User: The target is the DUF4160 domain-containing protein from Methylobacteriaceae, and the binder is a nanobody.
Target sequence: MGYARLPTVLRLGSLRVVIYPADHRPAHVHMIGDGNEAVFILGCPDGPIVLRENRGFAFATVRAIARDLAGHRAHLCESWRHIHG
Starting binder, the first template: QVQLQESGGGLVQAGGSLRLSCAASGRTSRLSAMGWFRQAPGTEREFVAAIEFRINVIYYADSVKGRFTISIDKAKNTVYLQMNSLKPEDTAVYYCAAKDVRNTGDEYDYWGQGTQVTVSS

Structure prediction before any mutation:
Amino acid sequence: MGYARLPTVLRLGSLRVVIYPADHRPAHVHMIGDGNEAVFILGCPDGPIVLRENRGFAFATVRAIARDLAGHRAHLCESWRHIHG
Amino acid sequence: QVQLQESGGGLVQAGGSLRLSCAASGRTSRLSAMGWFRQAPGTEREFVAAIEFRINVIYYADSVKGRFTISIDKAKNTVYLQMNSLKPEDTAVYYCAAKDVRNTGDEYDYWGQGTQVTVSS
């Protein structure tokens, strides 16, 4: 499957938060930007956000991303549910 | 004002499992995070895993992902580290640490005395 462009459900500065339509549970998001990518499990509805994979981000940046994602957990979980049912 | 007591350390063969516990007492309602660090002889103390309570986020060091799981029993003010698929390089003294909610920095405020984990080949 070719990925021409995936829906961005949120922007955090220069980074895009992307939900893949073809992905399986558990609910997760991809952080994409600056030539880097990380994957976070959302833990919907109230579970912990957990870093699943980090390709290129410094750990301090990962922590900042995780804190920002936590502030948007409800929106992101709703977006996941809207896309994946 | 917060005391941390680790337990669950010991000697285990490679491939085995251990579960560490850290019981927090004192003014625990002000804690924002708890986690685990470890130190082997001749090395610097390294981060293992942590939970940030207020935002419900979990972090793992790359060296332990997929093998270790951190969890918390809030009713008992106790954090756990389930360690599976243990390797000789996991041998270290494991320290529990906790952070006060007022501390916005990266350093932890409270430290336990440590519990020895030894993984034999």
Every structure here is a computer model, and every binding outcome is a prediction drawn from those models, not a measurement. Residues are numbered sequentially along each chain. The first candidate carries I58W + K99E. What do the old residues touch, and how does it fare?

Reply: I58, in CDR2, rests against target P48 and V50 and shares a backbone-to-backbone H-bond with I49. K99, in CDR3, sits near target R67, positive facing positive. The candidate is predicted to bind better and becomes the template. W58 keeps the old contacts and adds a backbone H-bond with L51, while E99 forms salt bridges with R63 and R67. Replacing repulsion with attraction at 99 probably helps, but the two mutations were made together, so neither can claim the gain.

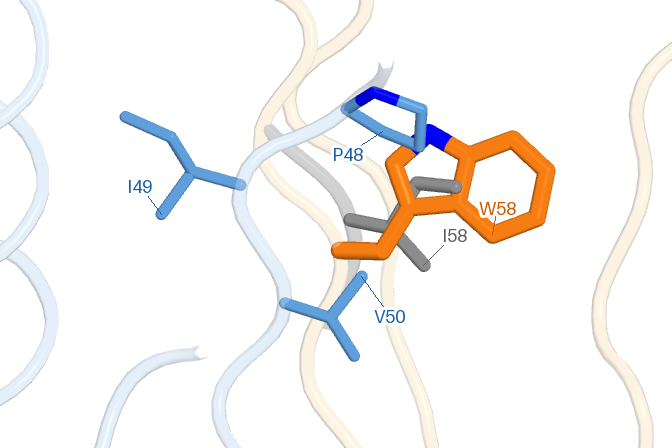
Close-up of I58W, old side chain gray and new one orange, beside target P48, I49 and V50 in blue. Each close-up shows one of several predicted models, with close polar atoms joined by dashes; only those that persist from model to model count as bonds in the text.

User: Now Y59F on that template. What does the tyrosine do?

Reply: Y59 is a CDR2 residue lying against target L51, F59, R63 and A66. Without its hydroxyl, the candidate ranks worse. F59 of the binder holds all four contacts and even reaches V62, so the contact list doesn't account for the drop. The missing polar group is the only chemical difference, and presumably it matters in some way the contacts don't show. The template stays.

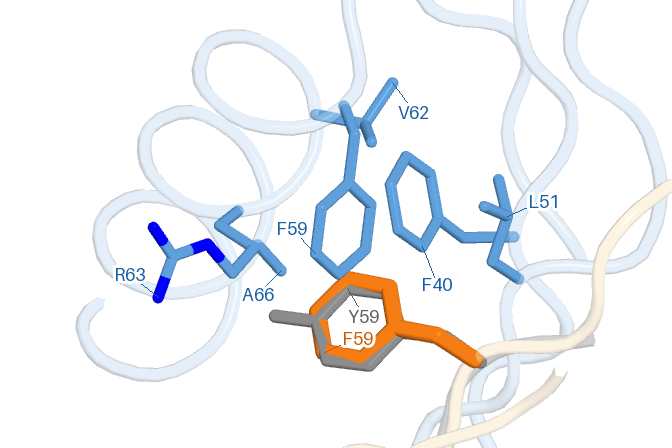
Close-up of Y59F with target F40, L51, F59, V62, R63 and A66.

User: What about E52R + E99D + Y108Q?

Reply: In the template, E52 (CDR2) has a salt bridge with target R67, E99 (CDR3) has salt bridges with R63 and R67, and Y108 (CDR3) leans on R63. Predicted binding is far weaker for this candidate, and the model finds no reliable placement for it, so there are no new contacts to read. An arginine at 52 would bring positive charge towards the target's own arginines, a likely problem, though the three mutations can't be separated. The template is unchanged.

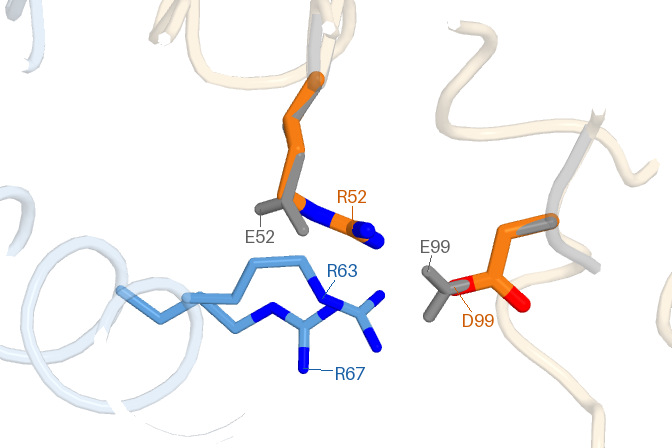
Close-up of E52R and E99D, laid onto the earlier design's pose, with target R63 and R67.

User: Then Y108N alone, which tests that CDR3 tyrosine by itself.

Reply: Y108 lies against target R63. With asparagine there, predicted affinity is lower, and the template holds. N108 has no lasting contact with the target. Elsewhere, E99 loses its salt bridge with R67 and W58 loses touch with V50, although E52 picks up a salt bridge with R63. Asparagine is smaller and has no aromatic ring to lay against the arginine, which may be why the contact disappears.

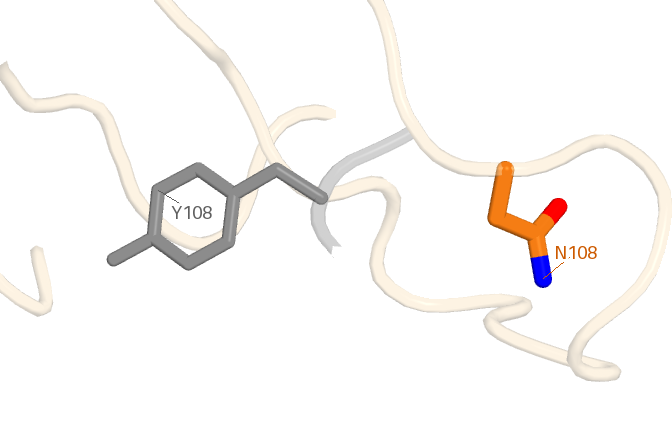
Close-up of Y108N, with the old binder laid onto the new pose and no target residue close enough to be drawn.

User: Next, W58F + Y59F, two neighbours in CDR2.

Reply: W58 covers target P48 and V50 and pairs through its backbone with I49 and L51; Y59 covers L51, F59, R63 and A66. The pair ranks far worse, with no trustworthy pose. Y59F alone gave a smaller loss, so W58F may add to the damage, perhaps because phenylalanine offers less aromatic surface. The candidate is dropped.

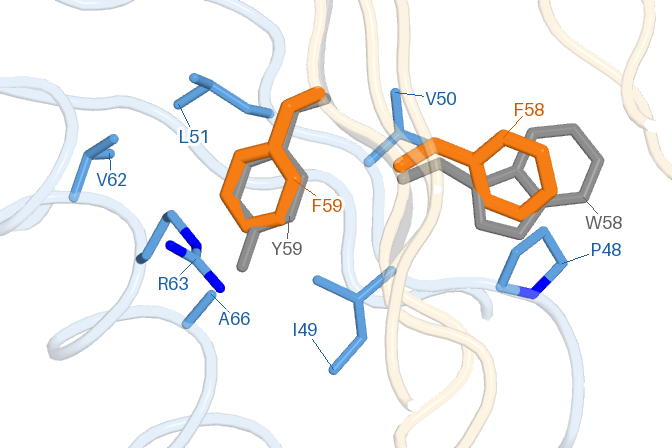
Close-up of W58F and Y59F with target P48, I49, V50, L51, V62, R63 and A66.

User: And W58L + G105D + E107F?

Reply: W58 has the contacts just described, while G105 and E107, both in CDR3, are only marginally near target R63. This candidate is predicted to bind far worse, so the template remains. L58 keeps every contact listed for W58, and D105 stays at the margin, but F107 has no steady contact. E99 also loses its salt bridge with R67. Losing the aromatic ring at 58 and a negative charge at 107 are both plausible causes, and this candidate can't tell them apart.

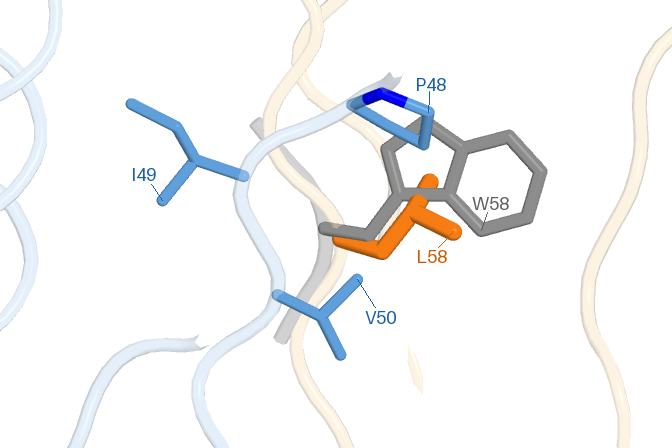
Close-up of W58L with target P48, I49 and V50.

User: Let's move to N56F.

Reply: N56, in CDR2, sits on target P48 and shares a backbone-to-backbone H-bond with I49. Predicted binding is about level with the template, which is kept. F56 still touches P48, adds G47 and retains the I49 pairing. Because that pairing runs through the backbone, it can survive a change of side chain, which may be why the swap is tolerated.

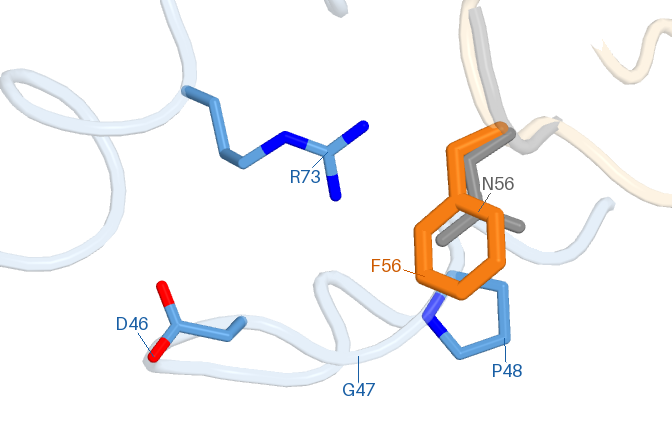
Close-up of N56F with target D46, G47, P48 and R73.

User: How about I55Y + N56M?

Reply: I55 (CDR2) nestles against target R67 and A70, and N56 is as before. The candidate ranks far worse and is set aside. Y55 keeps R67 but loses A70, whereas M56 keeps both of the asparagine's contacts. In CDR3, D106 loses its backbone H-bond to R63 and Y108 comes away from the same arginine. The larger, more polar tyrosine may fit poorly where isoleucine sat, but M56 came with it and could share the blame.

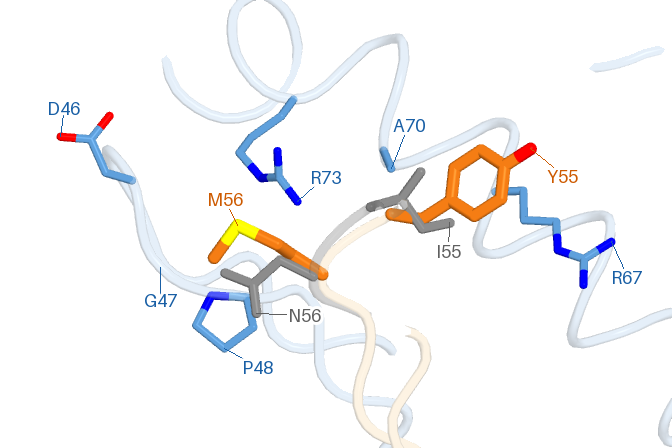
Close-up of I55Y and N56M with target D46, G47, P48, R67, A70 and R73.

User: V101I next?

Reply: V101 is in CDR3 and has no steady contact with the target. The candidate comes out roughly equal to the template, which stays in place. I101 doesn't touch the target either, so one small greasy residue replacing another here has little to act on.

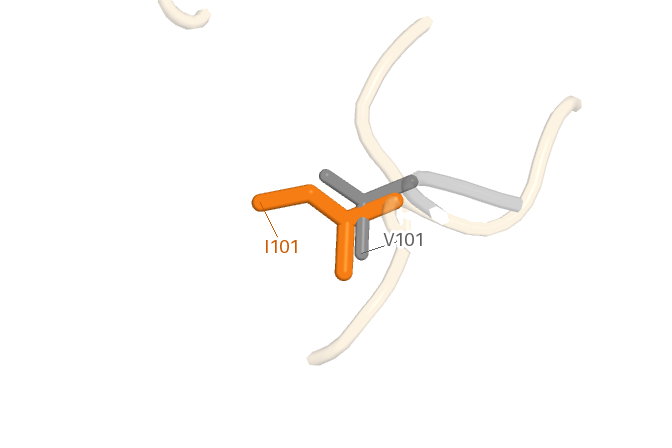
Close-up of V101I, with no target residue close enough to be drawn.

User: Now I55T + N56M, another pair at 55 and 56.

Reply: Again I55 starts against target R67 and A70, and N56 against P48. Predicted binding is much weaker, and the model offers no dependable pose. Threonine is smaller and more polar than isoleucine, so it probably fills a greasy contact less well. Still, N56M is present in both pairs, so position 55 isn't isolated. The template stands.

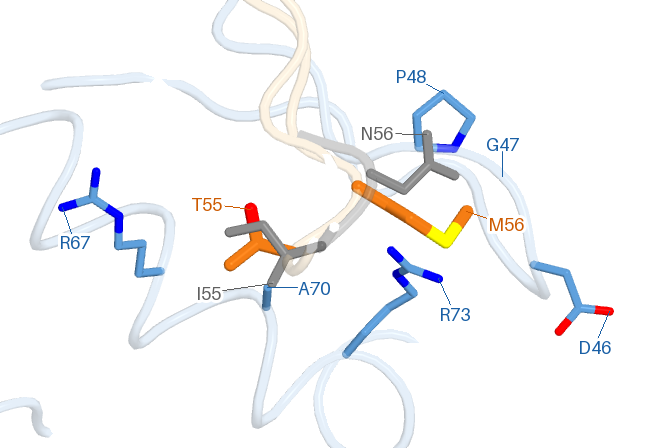
Close-up of I55T and N56M with target D46, G47, P48, R67, A70 and R73.

User: Try E52D + N56F + V101I together.

Reply: E52 touches target R67 and has a salt bridge with it, N56 sits on P48 and pairs with I49, and V101 touches nothing. This candidate ranks better and is the new template. Oddly, the contacts don't say why: D52 has no steady contact, F56 keeps only the backbone pairing with I49, and I101 remains clear of the target. N56F and V101I each made little difference alone, so E52D may matter, or the combination may.

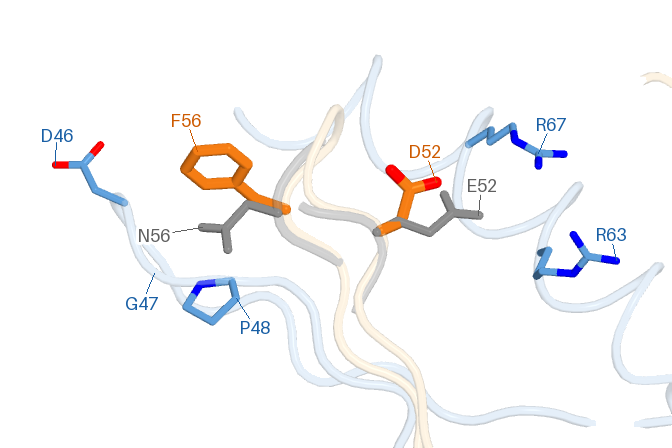
Close-up of E52D and N56F with target D46, G47, P48, R63 and R67.

User: On the new template, D52M?

Reply: D52 has no steady target contact to lose. Even so, predicted affinity is far lower, and no reliable pose emerges. Methionine removes a negative charge from the neighbourhood of target R63 and R67, and that charge may help at a distance. The template is kept.

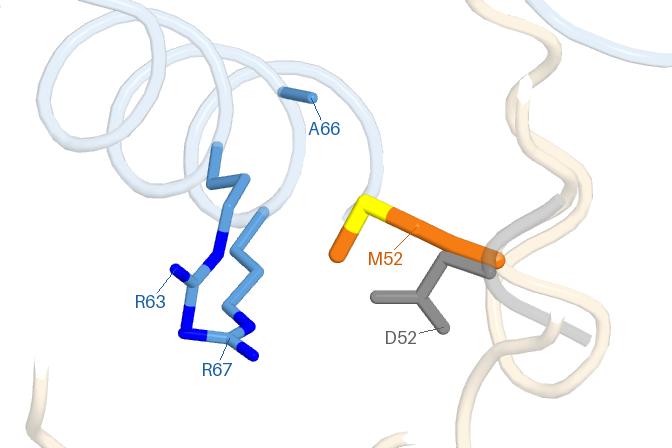
Close-up of D52M with target R63, A66 and R67.

User: And F56N + W58L?

Reply: F56 holds the backbone pairing with target I49; W58 covers P48 and V50 and pairs with I49 and L51. The candidate is predicted to bind far worse and goes no further. N56 regains P48, and L58 keeps all the tryptophan's listed contacts, but D62 loses its side-chain H-bond to the backbone of N54. Since asparagine and phenylalanine ranked alike at 56 on the earlier template, suspicion falls on the lost aromatic ring at 58, without proof.

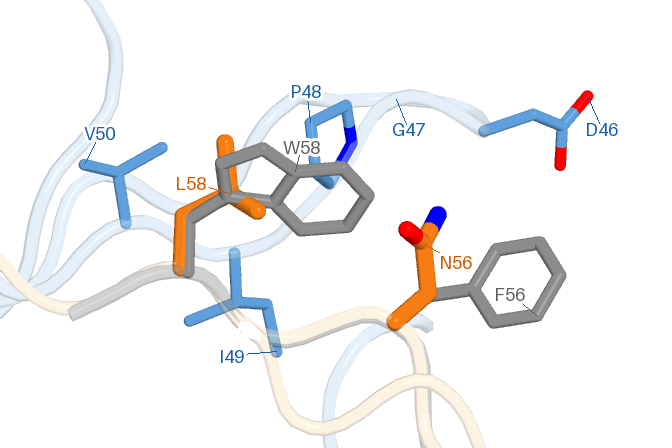
Close-up of F56N and W58L with target D46, G47, P48, I49 and V50.

User: Back to 59, with Y59L.

Reply: Y59 now touches target L51, F59, V62, R63 and A66. With leucine the candidate ranks worse, so the template doesn't change. L59 keeps only L51. A shorter side chain with no ring probably can't cover the same patch.

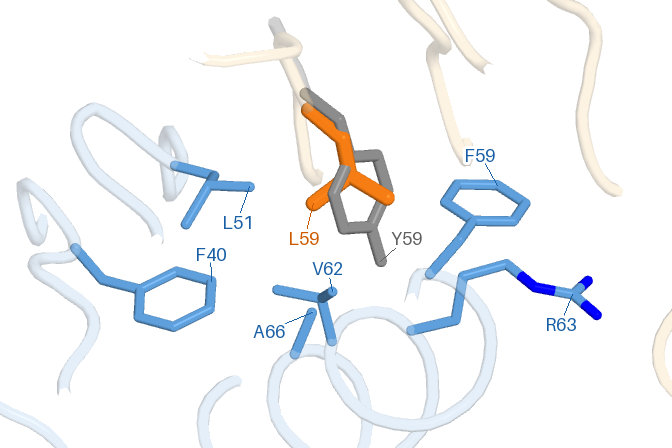
Close-up of Y59L with target F40, L51, F59, V62, R63 and A66.

User: Would a larger ring do, as in Y59W?

Reply: The starting contacts are the same five. Predicted binding is far weaker, and the pose can't be trusted. Tryptophan is aromatic but bulkier, so it may simply not fit. The template holds.

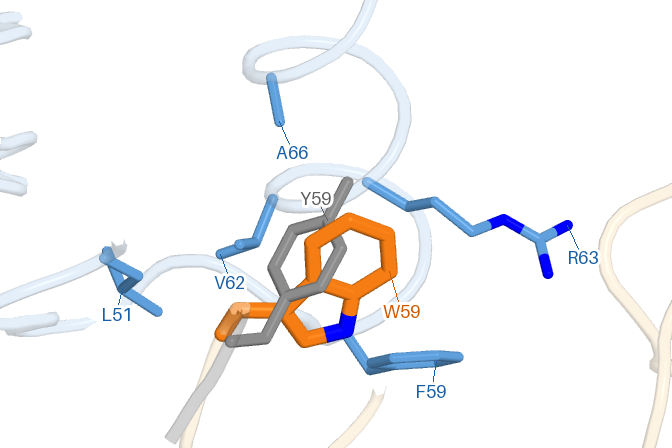
Close-up of Y59W with target L51, F59, V62, R63 and A66.

User: F56I + G105M?

Reply: F56 pairs with target I49 through its backbone, and G105 is only marginally near R63. The candidate ranks far worse and is discarded. On paper it gains: I56 touches P48 and keeps the pairing, and D106 forms a salt bridge with R67, while M105 has no steady contact. The contacts leave the drop unexplained, and the two mutations aren't separated.

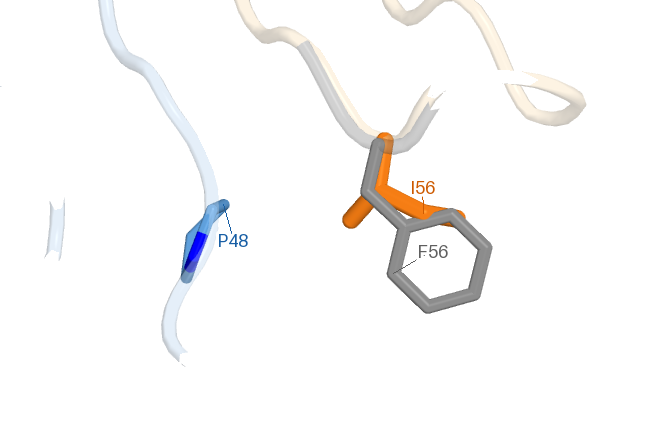
Close-up of F56I with target P48.

User: What about F53W, in CDR2?

Reply: F53 has no steady contact with the target. The candidate is predicted to bind better and becomes the template. W53 doesn't touch the target either, but its neighbour I55 now reaches A66 as well. The benefit may therefore be indirect, with the larger ring helping to settle the loop.

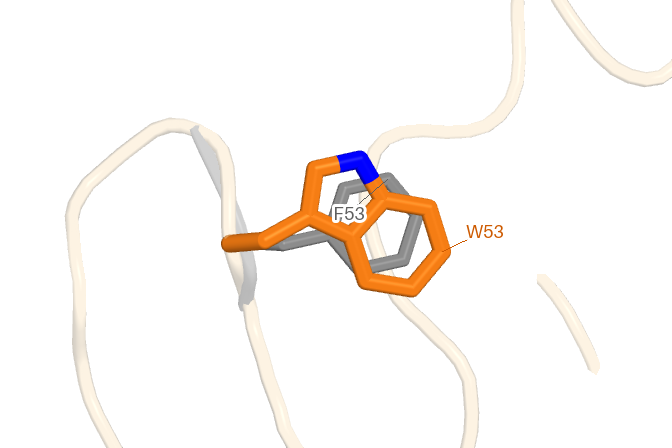
Close-up of F53W, with no target residue close enough to be drawn.

User: And D106S?

Reply: D106, in CDR3, touches target A60 and makes a backbone H-bond to R63. Its replacement ranks about the same, so the template remains. S106 gives up A60 but keeps the H-bond, which doesn't depend on the side chain; that may be why so little changes.

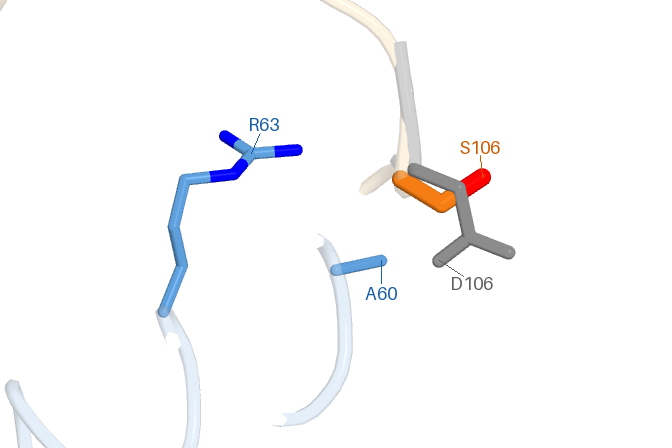
Close-up of D106S with target A60 and R63.

User: Which design is best overall?

Reply: The template set by F53W. It differs from the start by E52D, F53W, N56F, I58W, K99E and V101I, and it is predicted to bind far better than the start.
Best design: QVQLQESGGGLVQAGGSLRLSCAASGRTSRLSAMGWFRQAPGTEREFVAAIDWRIFVWYYADSVKGRFTISIDKAKNTVYLQMNSLKPEDTAVYYCAAEDIRNTGDEYDYWGQGTQVTVSS

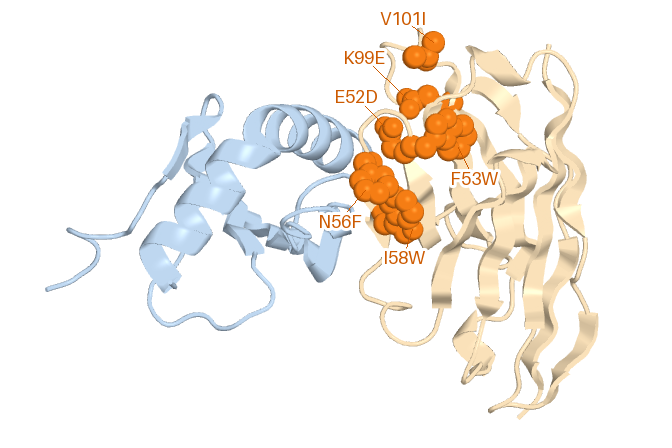
The whole final complex, target pale blue and binder pale orange, with the side chains that differ from the start as orange spheres.

User: So what does this target want from a binder?

Reply: The predictions favor a CDR2 that lies along the target strand from I49 to L51 and against the helix carrying R63, A66, R67 and A70. Position 59 is the clearest case: keep tyrosine, since phenylalanine, leucine and tryptophan all rank worse. At 58, favor tryptophan; leucine and phenylalanine appear only in candidates that fall far behind, though always with other mutations. Keep a greasy isoleucine at 55, with the caution that tyrosine and threonine were tried only alongside N56M. Position 56 accepts asparagine or phenylalanine, while methionine and isoleucine there appear only in losing pairs.

The target's arginines call for negative charge nearby. Aspartate at 52 is favored over methionine, and arginine there is a poor bet; glutamate at 99 looks better than lysine, though neither swap at 99 was tested alone. Keep an aromatic tyrosine at 108 to meet R63. Tryptophan at 53 helps without touching the target, while 101 and 106 tolerate the modest changes tried. Above all, avoid adding positive charge beside R63 and R67 or trimming the aromatic side chains at 58 and 59, and don't judge a mutation by its contact list alone: several candidates kept their contacts and still ranked worse.